Scientist: The target is a bacterial thioredoxin domain-containing protein: MIDFSKNDNLNKIISDNDIAIIQYGSATCMPCHSIKNRITTWQEDHKDIPTYYISLEENMEIAAQRGILSAPTVEVYIEGRLSIQKSGYFSLDEILDKISAVSEQIK

The starting nanobody, numbered sequentially along its chain, is: QGQLVESGGGLVQPGGSLRLSCADAGDGFRDSSMAWYRQAPGKERELVARITRTGRIHYADFVKGRFTISRDNAKSTLYLQMNSLKPEDTAMYYCARIDITPGLTVKKYWGQGTRVTVSA

Modelled complex:
């Protein structure tokens, strides 16, 4: 999983990839670290799917423009469109299993 | 849902060319990903090429620049230009419409197929 930096372009990441996973989090959010680690491990078998971690503290303008109100937030973009956005309590395994299924069906 | 009709298959010599067409009589062609699959006798159906609703294109490794997928949203038609055809390309070719709904449910719709035979 890549830590989003000032040199990255979120719109380009979304538009250049069939599937992209974006996590918003903060350094003090304990569930955020667990989610980040689980996505990182999952991506070892899905290297064609970019995964980015966006720090809310370092990217407040992006968070405001995208309507991100809390951490953790996980977004999934498919073919340039936001397909899943989940905040707070959610099943990460369900999200990741659905992405795996989509990836296999569209190959 | 779509009603997909393939055409353009036939018998061709090695090195020849064919252009496959797939007309979608249903609504929503421009908002769907479209693909060509093929199935040779005794083999599993395999992706040949996919073109997303945004125009991103993917080819299977065996295509190696010989085929070109394209779409015409005004005519709701998908195309496959096949050049430098080989006997290994002999298969039934299927048009597929791939709809991905919010929540990541994938629905595939298939045409009846058009046969391509490459032989001397």
């Amino acid at each position: 999983m890549i830590d989003f930096s000032k040199n990255d372009n979120l719109n380009k990441i979304i538009s250049d990839n069939d599937i992209a996973i974006i996590q918003y989090g903060s350094a003090t959010c304990m569930p955020c670290h667990s989610i980040k680690n689980r996505i990182t491990t999952w991506q070892e078998d899905h290297k064609d799917i970019p995964t980015y971690y966006i720090s809310l503290e370092e990217n407040m303008e992006i968070a405001a423009q995208r309507g991100i109100l809390s951490a953790p937030t996980v977004e999934v973009y498919i073919e340039g469109r936001l397909s899943i956005q989940k905040s707070g309590y959610f099943s990460l395994d369900e999200i990741l299993d659905k992405i795996s299924a989509v990836s296999e069906q569209i190959k | 849902q779509g009603q997909l009709v393939e055409s353009g298959g036939g018998l061709v010599q090695p090195g020849g060319s064919l252009r496959l067409s797939c007309a979608d009589a249903g609504d929503g062609f421009r908002d769907s990903s479209m693909a060509w699959y093929r199935q040779a006798p005794g083999k599993e159906r395999e992706l040949v090429a996919r073109i997303t609703r945004t125009g991103r294109i993917h080819y299977a490794d065996f295509v190696k620049g010989r085929f070109t997928i394209s779409r015409d949203n005004a005519k709701s038609t998908l195309y496959l230009q096949m050049n430098s055809l080989k006997p290994e390309d002999t298969a039934m070719y299927y048009c597929a419409r791939i709809d991905i709904t919010p929540g990541l449910t994938v629905k595939k719709y298939w045409g009846q197929g058009t046969r391509v035979t490459v032989s001397a």

Colleague: All structures and binding effects here are predicted from modelled interfaces, not measured.

Scientist: The first trial makes R53E and T54V in the binder's CDR2. What happens?

Colleague: Predicted affinity is about the same, so the starting design remains the template. Arg53 hydrogen-bonds to the backbone of target Glu79 but lies against the similarly charged target Arg81. Glu53 only grazes Arg81, and Val54 loses threonine's faint touch on Glu79. Relief from repulsion may offset the lost contacts.

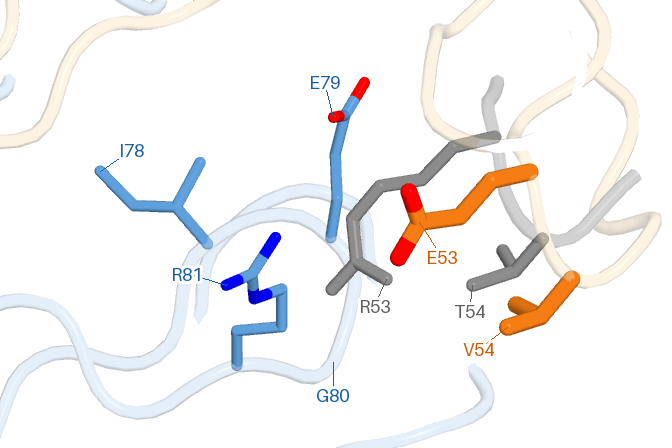
R53E and T54V near target Glu79 and Arg81, with old side chains gray, new ones orange and target residues blue. Only one of the repeated predictions is pictured each time, with dashes for its possible hydrogen bonds; only those that persist from model to model count as bonds in the text.

Scientist: What about R53Y alone?

Colleague: The predicted effect is neutral. Tyrosine keeps the backbone bond to target Glu79, rests against it and hydrogen-bonds to target Arg81, yet these contacts bring no clear advantage.

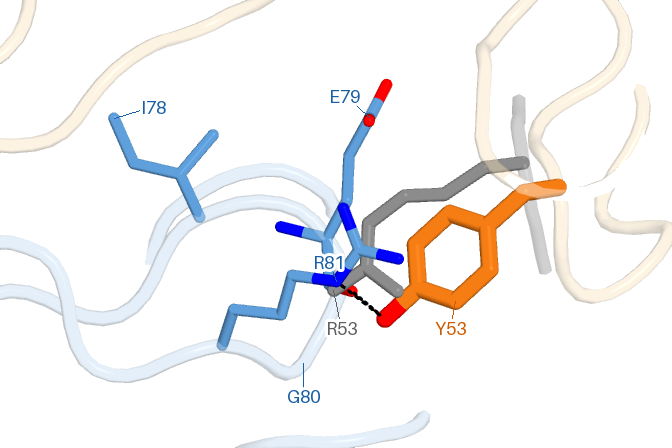
R53Y beside target Glu79 and Arg81.

Scientist: And R50I in CDR2, with L104I and V106L in CDR3?

Colleague: That variant is predicted to bind far more weakly, and it has no reliable placement. In the template, Arg50 forms salt bridges with target Asp18 and Glu79 and hydrogen-bonds to the backbone of target Ile106. Binder Leu104 and Val106 cover a largely hydrophobic patch including target Ile78, Ile84 and Val102. Disturbing either region could be responsible.

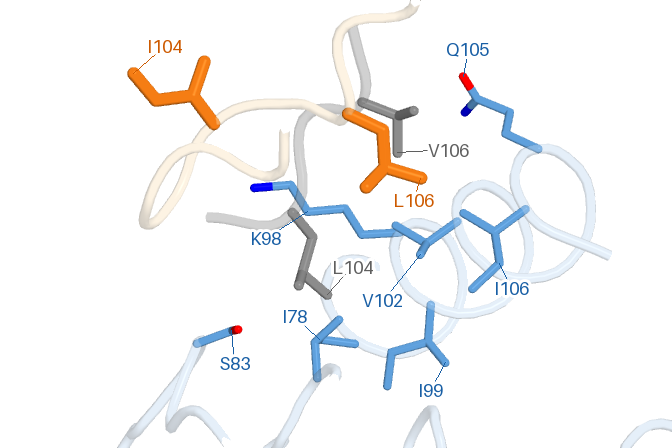
L104I and V106L laid onto the template's pose, near target Ile78, Lys98 and Val102.

Scientist: How does D31N in CDR1 fare with R50N?

Colleague: Predicted affinity is much lower, and the binding arrangement is uncertain. Binder Asp31 normally pairs with target Arg81, so both changes replace a salt-bridging charge with a neutral amide. Their separate costs are unknown.

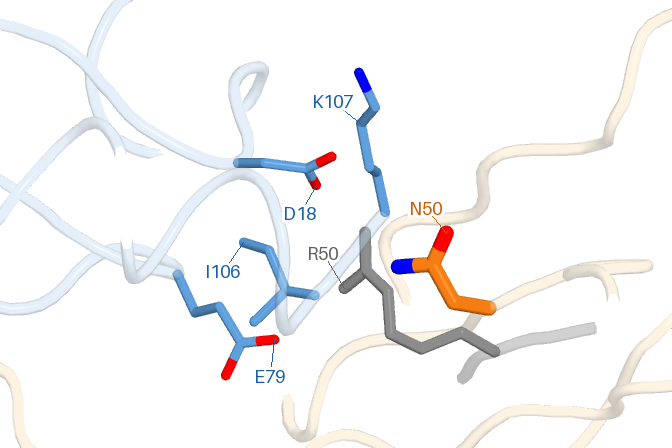
R50N near target Asp18, Glu79 and Ile106.

Scientist: Suppose R50Q comes with R56Y, also in CDR2?

Colleague: The predicted effect is negative. The template's Arg56 lies along target Asp16 and Asn17, bonding to the Asp16 backbone and forming a salt bridge with Asp18. Removing both positive charges from this acidic area plausibly hurts, though the new contacts cannot be trusted.

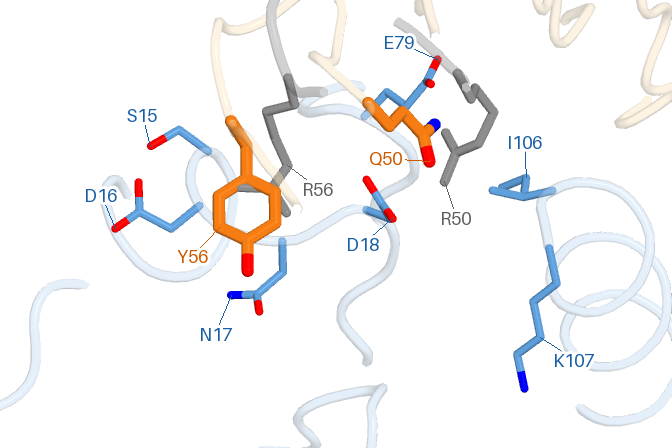
R50Q and R56Y with target Asp16, Asn17, Asp18 and Glu79.

Scientist: What do R56N and V106S do?

Colleague: Predicted affinity is lower, again without a dependable pose. Asparagine cannot form the salt bridge to target Asp18, and serine lacks the nonpolar surface that valine sets against target Val102 and Gln105. Either loss might matter.

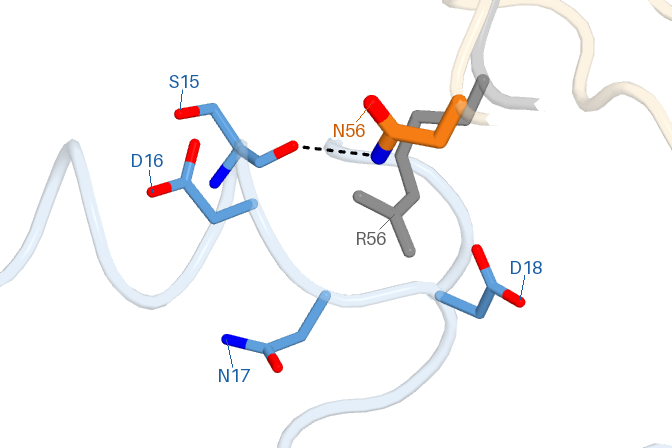
R56N beside target Asp16, Asn17 and Asp18.

Scientist: And H58N, further along CDR2?

Colleague: Predicted affinity is essentially unchanged. Histidine leans on target Asp18 and hydrogen-bonds to it. The smaller asparagine keeps only the bond, suggesting that the ring's packing adds little.

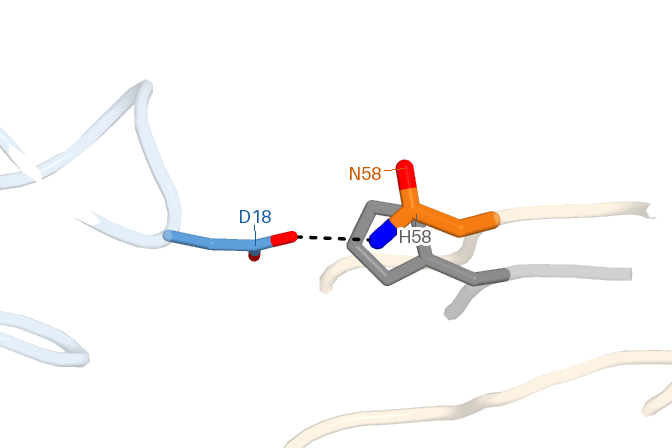
H58N next to target Asp18.

Scientist: What does R50Y do by itself?

Colleague: Its predicted effect is strongly negative, with no convincing bound arrangement. This trial isolates binder position 50. Tyrosine offers bulk and a hydrogen-bonding group, but probably cannot replace a long, positive side chain reaching target Asp18 and Glu79.

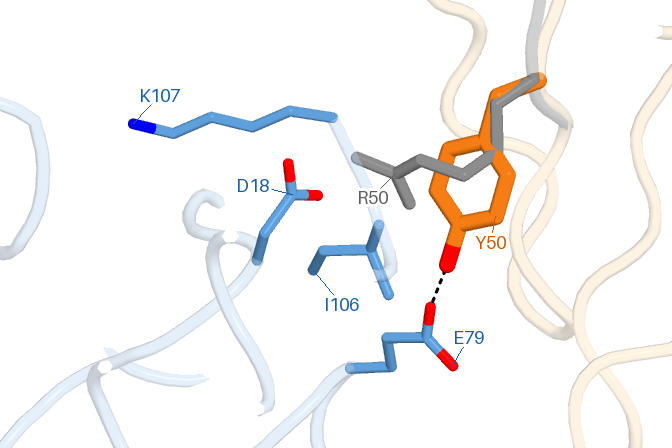
R50Y among target Asp18, Glu79, Ile106 and Lys107.

Scientist: How about R53S together with H58N?

Colleague: It is predicted to bind about as tightly as the template, which is still the starting design. Ser53 gives up the contacts with target Glu79 and Arg81, and Asn58 only brushes target Asp18. Both binder positions appear tolerant.

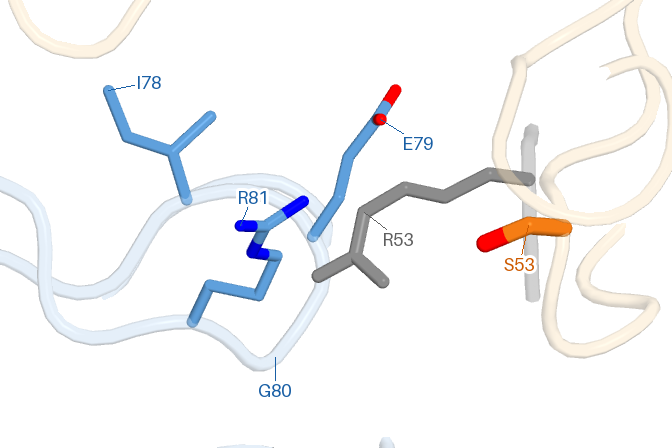
R53S near target Glu79 and Arg81.

Scientist: What comes of G103E in CDR3?

Colleague: Predicted affinity is higher, and this becomes the template. Glycine skims target Ser83 and Lys98, while glutamate skims only Lys98. Binder Ile100 shifts from target Ile78 to target Ile106, which binder Val106 now also contacts. Attraction to the lysine or an altered loop shape could help, but the contacts do not settle it.

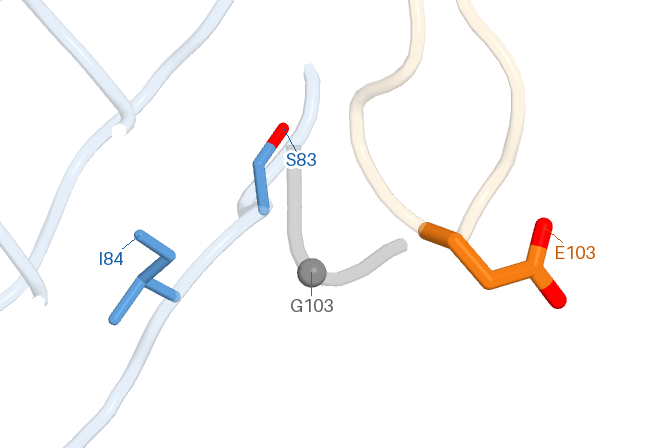
G103E with target Ser83 and Ile84.

Scientist: Then I100M, in the same loop?

Colleague: That is predicted to bind more weakly. Methionine rests on target Ile78 instead of target Ile106, which also loses its contact with binder Val106. Gains elsewhere, including a backbone hydrogen bond from binder Leu104 to target Ser83, do not compensate. Branched isoleucine may seat the loop better than flexible methionine.

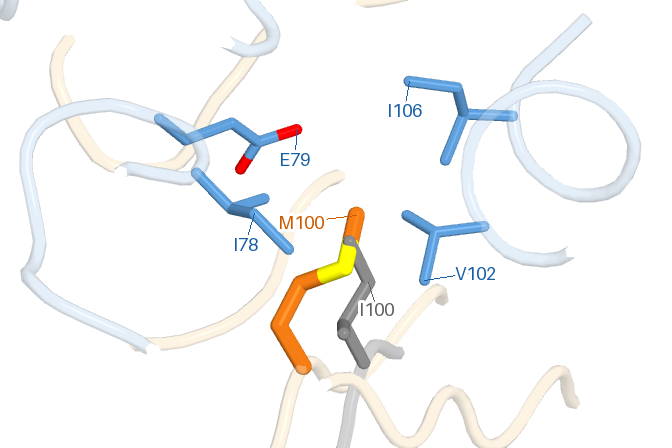
I100M near target Ile78 and Ile106.

Scientist: What about R56T with E103W?

Colleague: The predicted effect is negative. Thr56 hydrogen-bonds to the backbone of target Ser15 but loses arginine's contacts with Asp16, Asn17 and Asp18. Trp103 remains at the edge of target Lys98, without glutamate's complementary charge. The cost could come from either change.

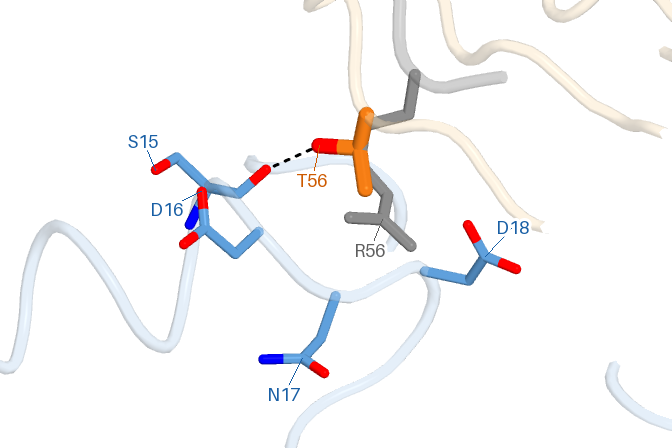
R56T beside target Ser15, Asp16 and Asp18.

Scientist: And T52N in CDR2, with D99V and E103S in CDR3?

Colleague: Predicted affinity holds level, so the template stays. Thr52 only grazes target Asp18 and Glu79, whereas Asn52 hydrogen-bonds to the former and lies against the latter. Binder position 99 has no lasting target contact either way, and Ser103 loses the light touch on target Lys98. A gain and a loss may cancel.

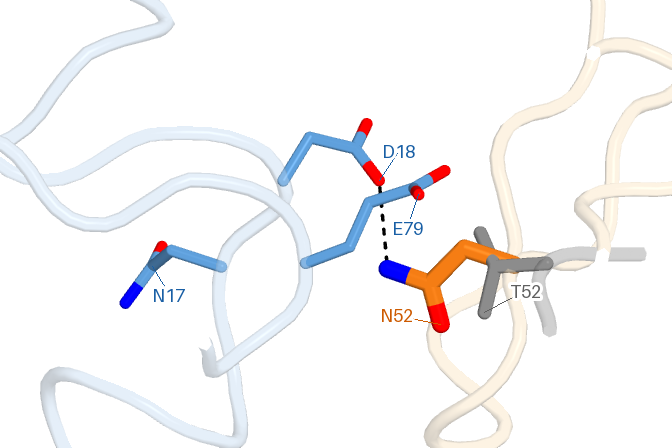
T52N with target Asn17, Asp18 and Glu79.

Scientist: What if L104I and V106L come without any other change?

Colleague: Predicted affinity is far lower. Leu104 nestles against target Ile78, Ser83, Ile84 and Lys98, but Ile104 holds none of those contacts. Binder Leu106 keeps target Val102 and Gln105 while losing target Ile106. Isoleucine branches closer to the backbone than leucine, so a shape mismatch at 104 is plausible, although neither change is tested alone.

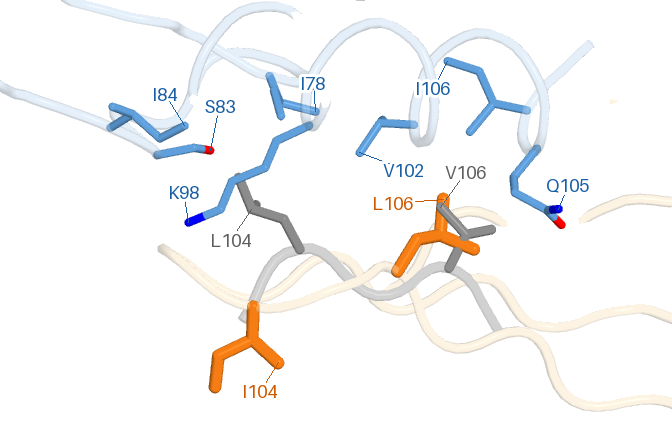
L104I and V106L with target Ile78, Ile84, Lys98, Val102 and Ile106.

Scientist: How do R50W and I100W fare?

Colleague: The pair is predicted to bind much more weakly, and no trustworthy pose emerges. Trp50 cannot reproduce arginine's salt bridge to target Asp18, and Trp100 may crowd the spot where isoleucine meets target Ile106. Losing Arg50 could be enough by itself.

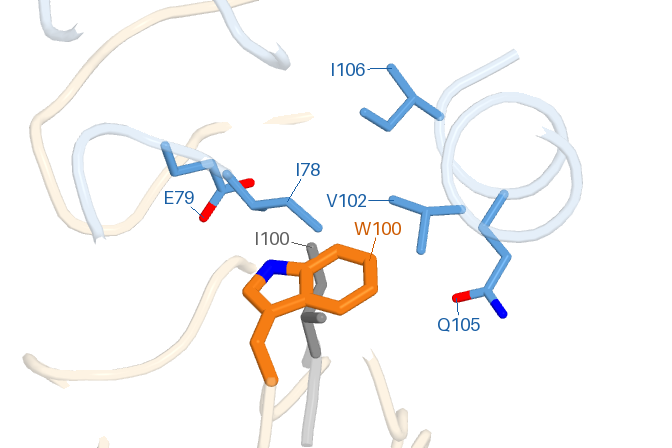
I100W near target Ile78, Glu79 and Ile106.

Scientist: What about S32N and M34I in CDR1, plus R56V?

Colleague: The predicted effect is positive, and all three enter the template. Neither CDR1 position holds a target contact before or after. Val56 rests on target Asp16, giving up arginine's salt bridge and backbone bond. Meanwhile, the backbone of binder Asp31 gains a hydrogen bond to target Arg81, and binder Thr54 gains one to the backbone of target Ser15. The loops may settle better, but no single change can take the credit.

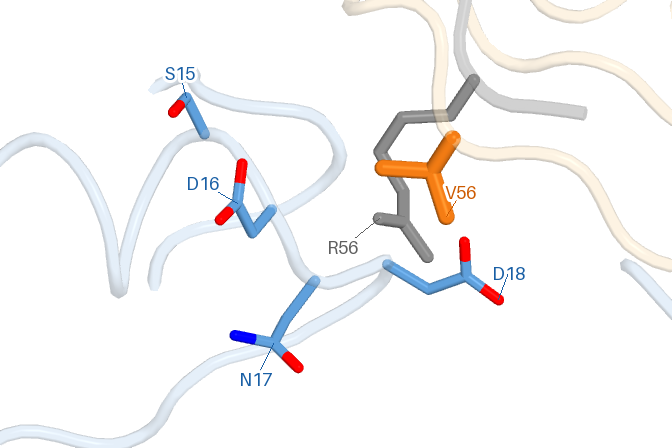
R56V alongside target Ser15, Asp16, Asn17 and Asp18.

Scientist: And T52N with D99V on this template?

Colleague: That variant is predicted to bind more tightly, and both changes are kept. Asn52 preserves threonine's packing against target Glu79, and its longer amide side chain adds a hydrogen bond to target Asp18, from which binder His58 withdraws. Binder Leu47, in the framework, picks up target Lys107, and binder Ile100 picks up Glu79. Val99, like the aspartate before it, has no stable target contact, so any contribution is probably indirect. The same pair is neutral alongside E103S, hinting that Glu103 matters, though the templates also differ.

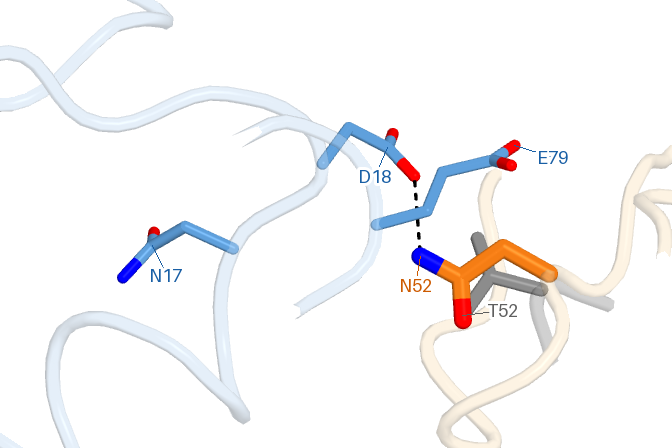
T52N near target Asp18 and Glu79.

Scientist: Which design is best overall?

Colleague: This last one, carrying S32N, M34I, T52N, R56V, D99V and G103E. Its predicted affinity is far higher than the starting design's, and its interface is modelled with confidence. Its sequence is: QGQLVESGGGLVQPGGSLRLSCADAGDGFRDNSIAWYRQAPGKERELVARINRTGVIHYADFVKGRFTISRDNAKSTLYLQMNSLKPEDTAMYYCARIVITPELTVKKYWGQGTRVTVSA

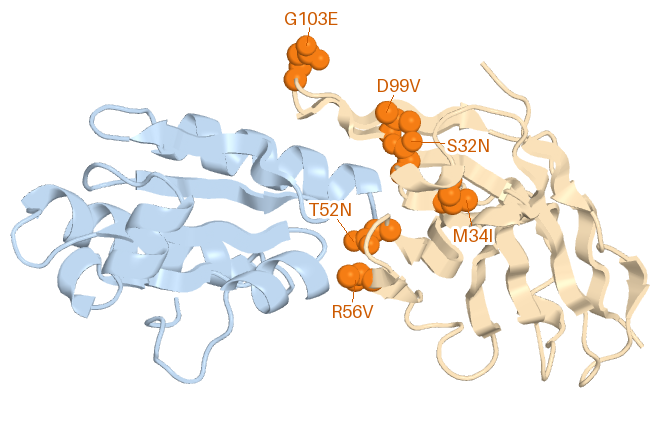
The whole final complex, with the target pale blue, the binder pale orange and side chains that differ from the start as orange spheres.

Scientist: So what does this target want from a binder?

Colleague: The predictions favor polar partners for its acidic loops and well-fitted hydrophobic side chains nearby. In CDR2, they favor Arg50 reaching target Asp18 and the backbone of target Ile106, with Asn52 also bonding to Asp18. In CDR3, they favor Leu104 against target Ile84 and Lys98, Ile100 against target Ile106, and compact Val106 against target Val102, Gln105 and Ile106. Glutamate is preferred to glycine at binder position 103.

Binder positions 53 and 58 tolerate the substitutions tried, and position 56 need not be charged, although Val56 and Asn52 are supported only with their accompanying changes. The predictions argue against replacing Arg50, putting methionine at 100, or treating leucine, isoleucine and valine as interchangeable across 104 and 106.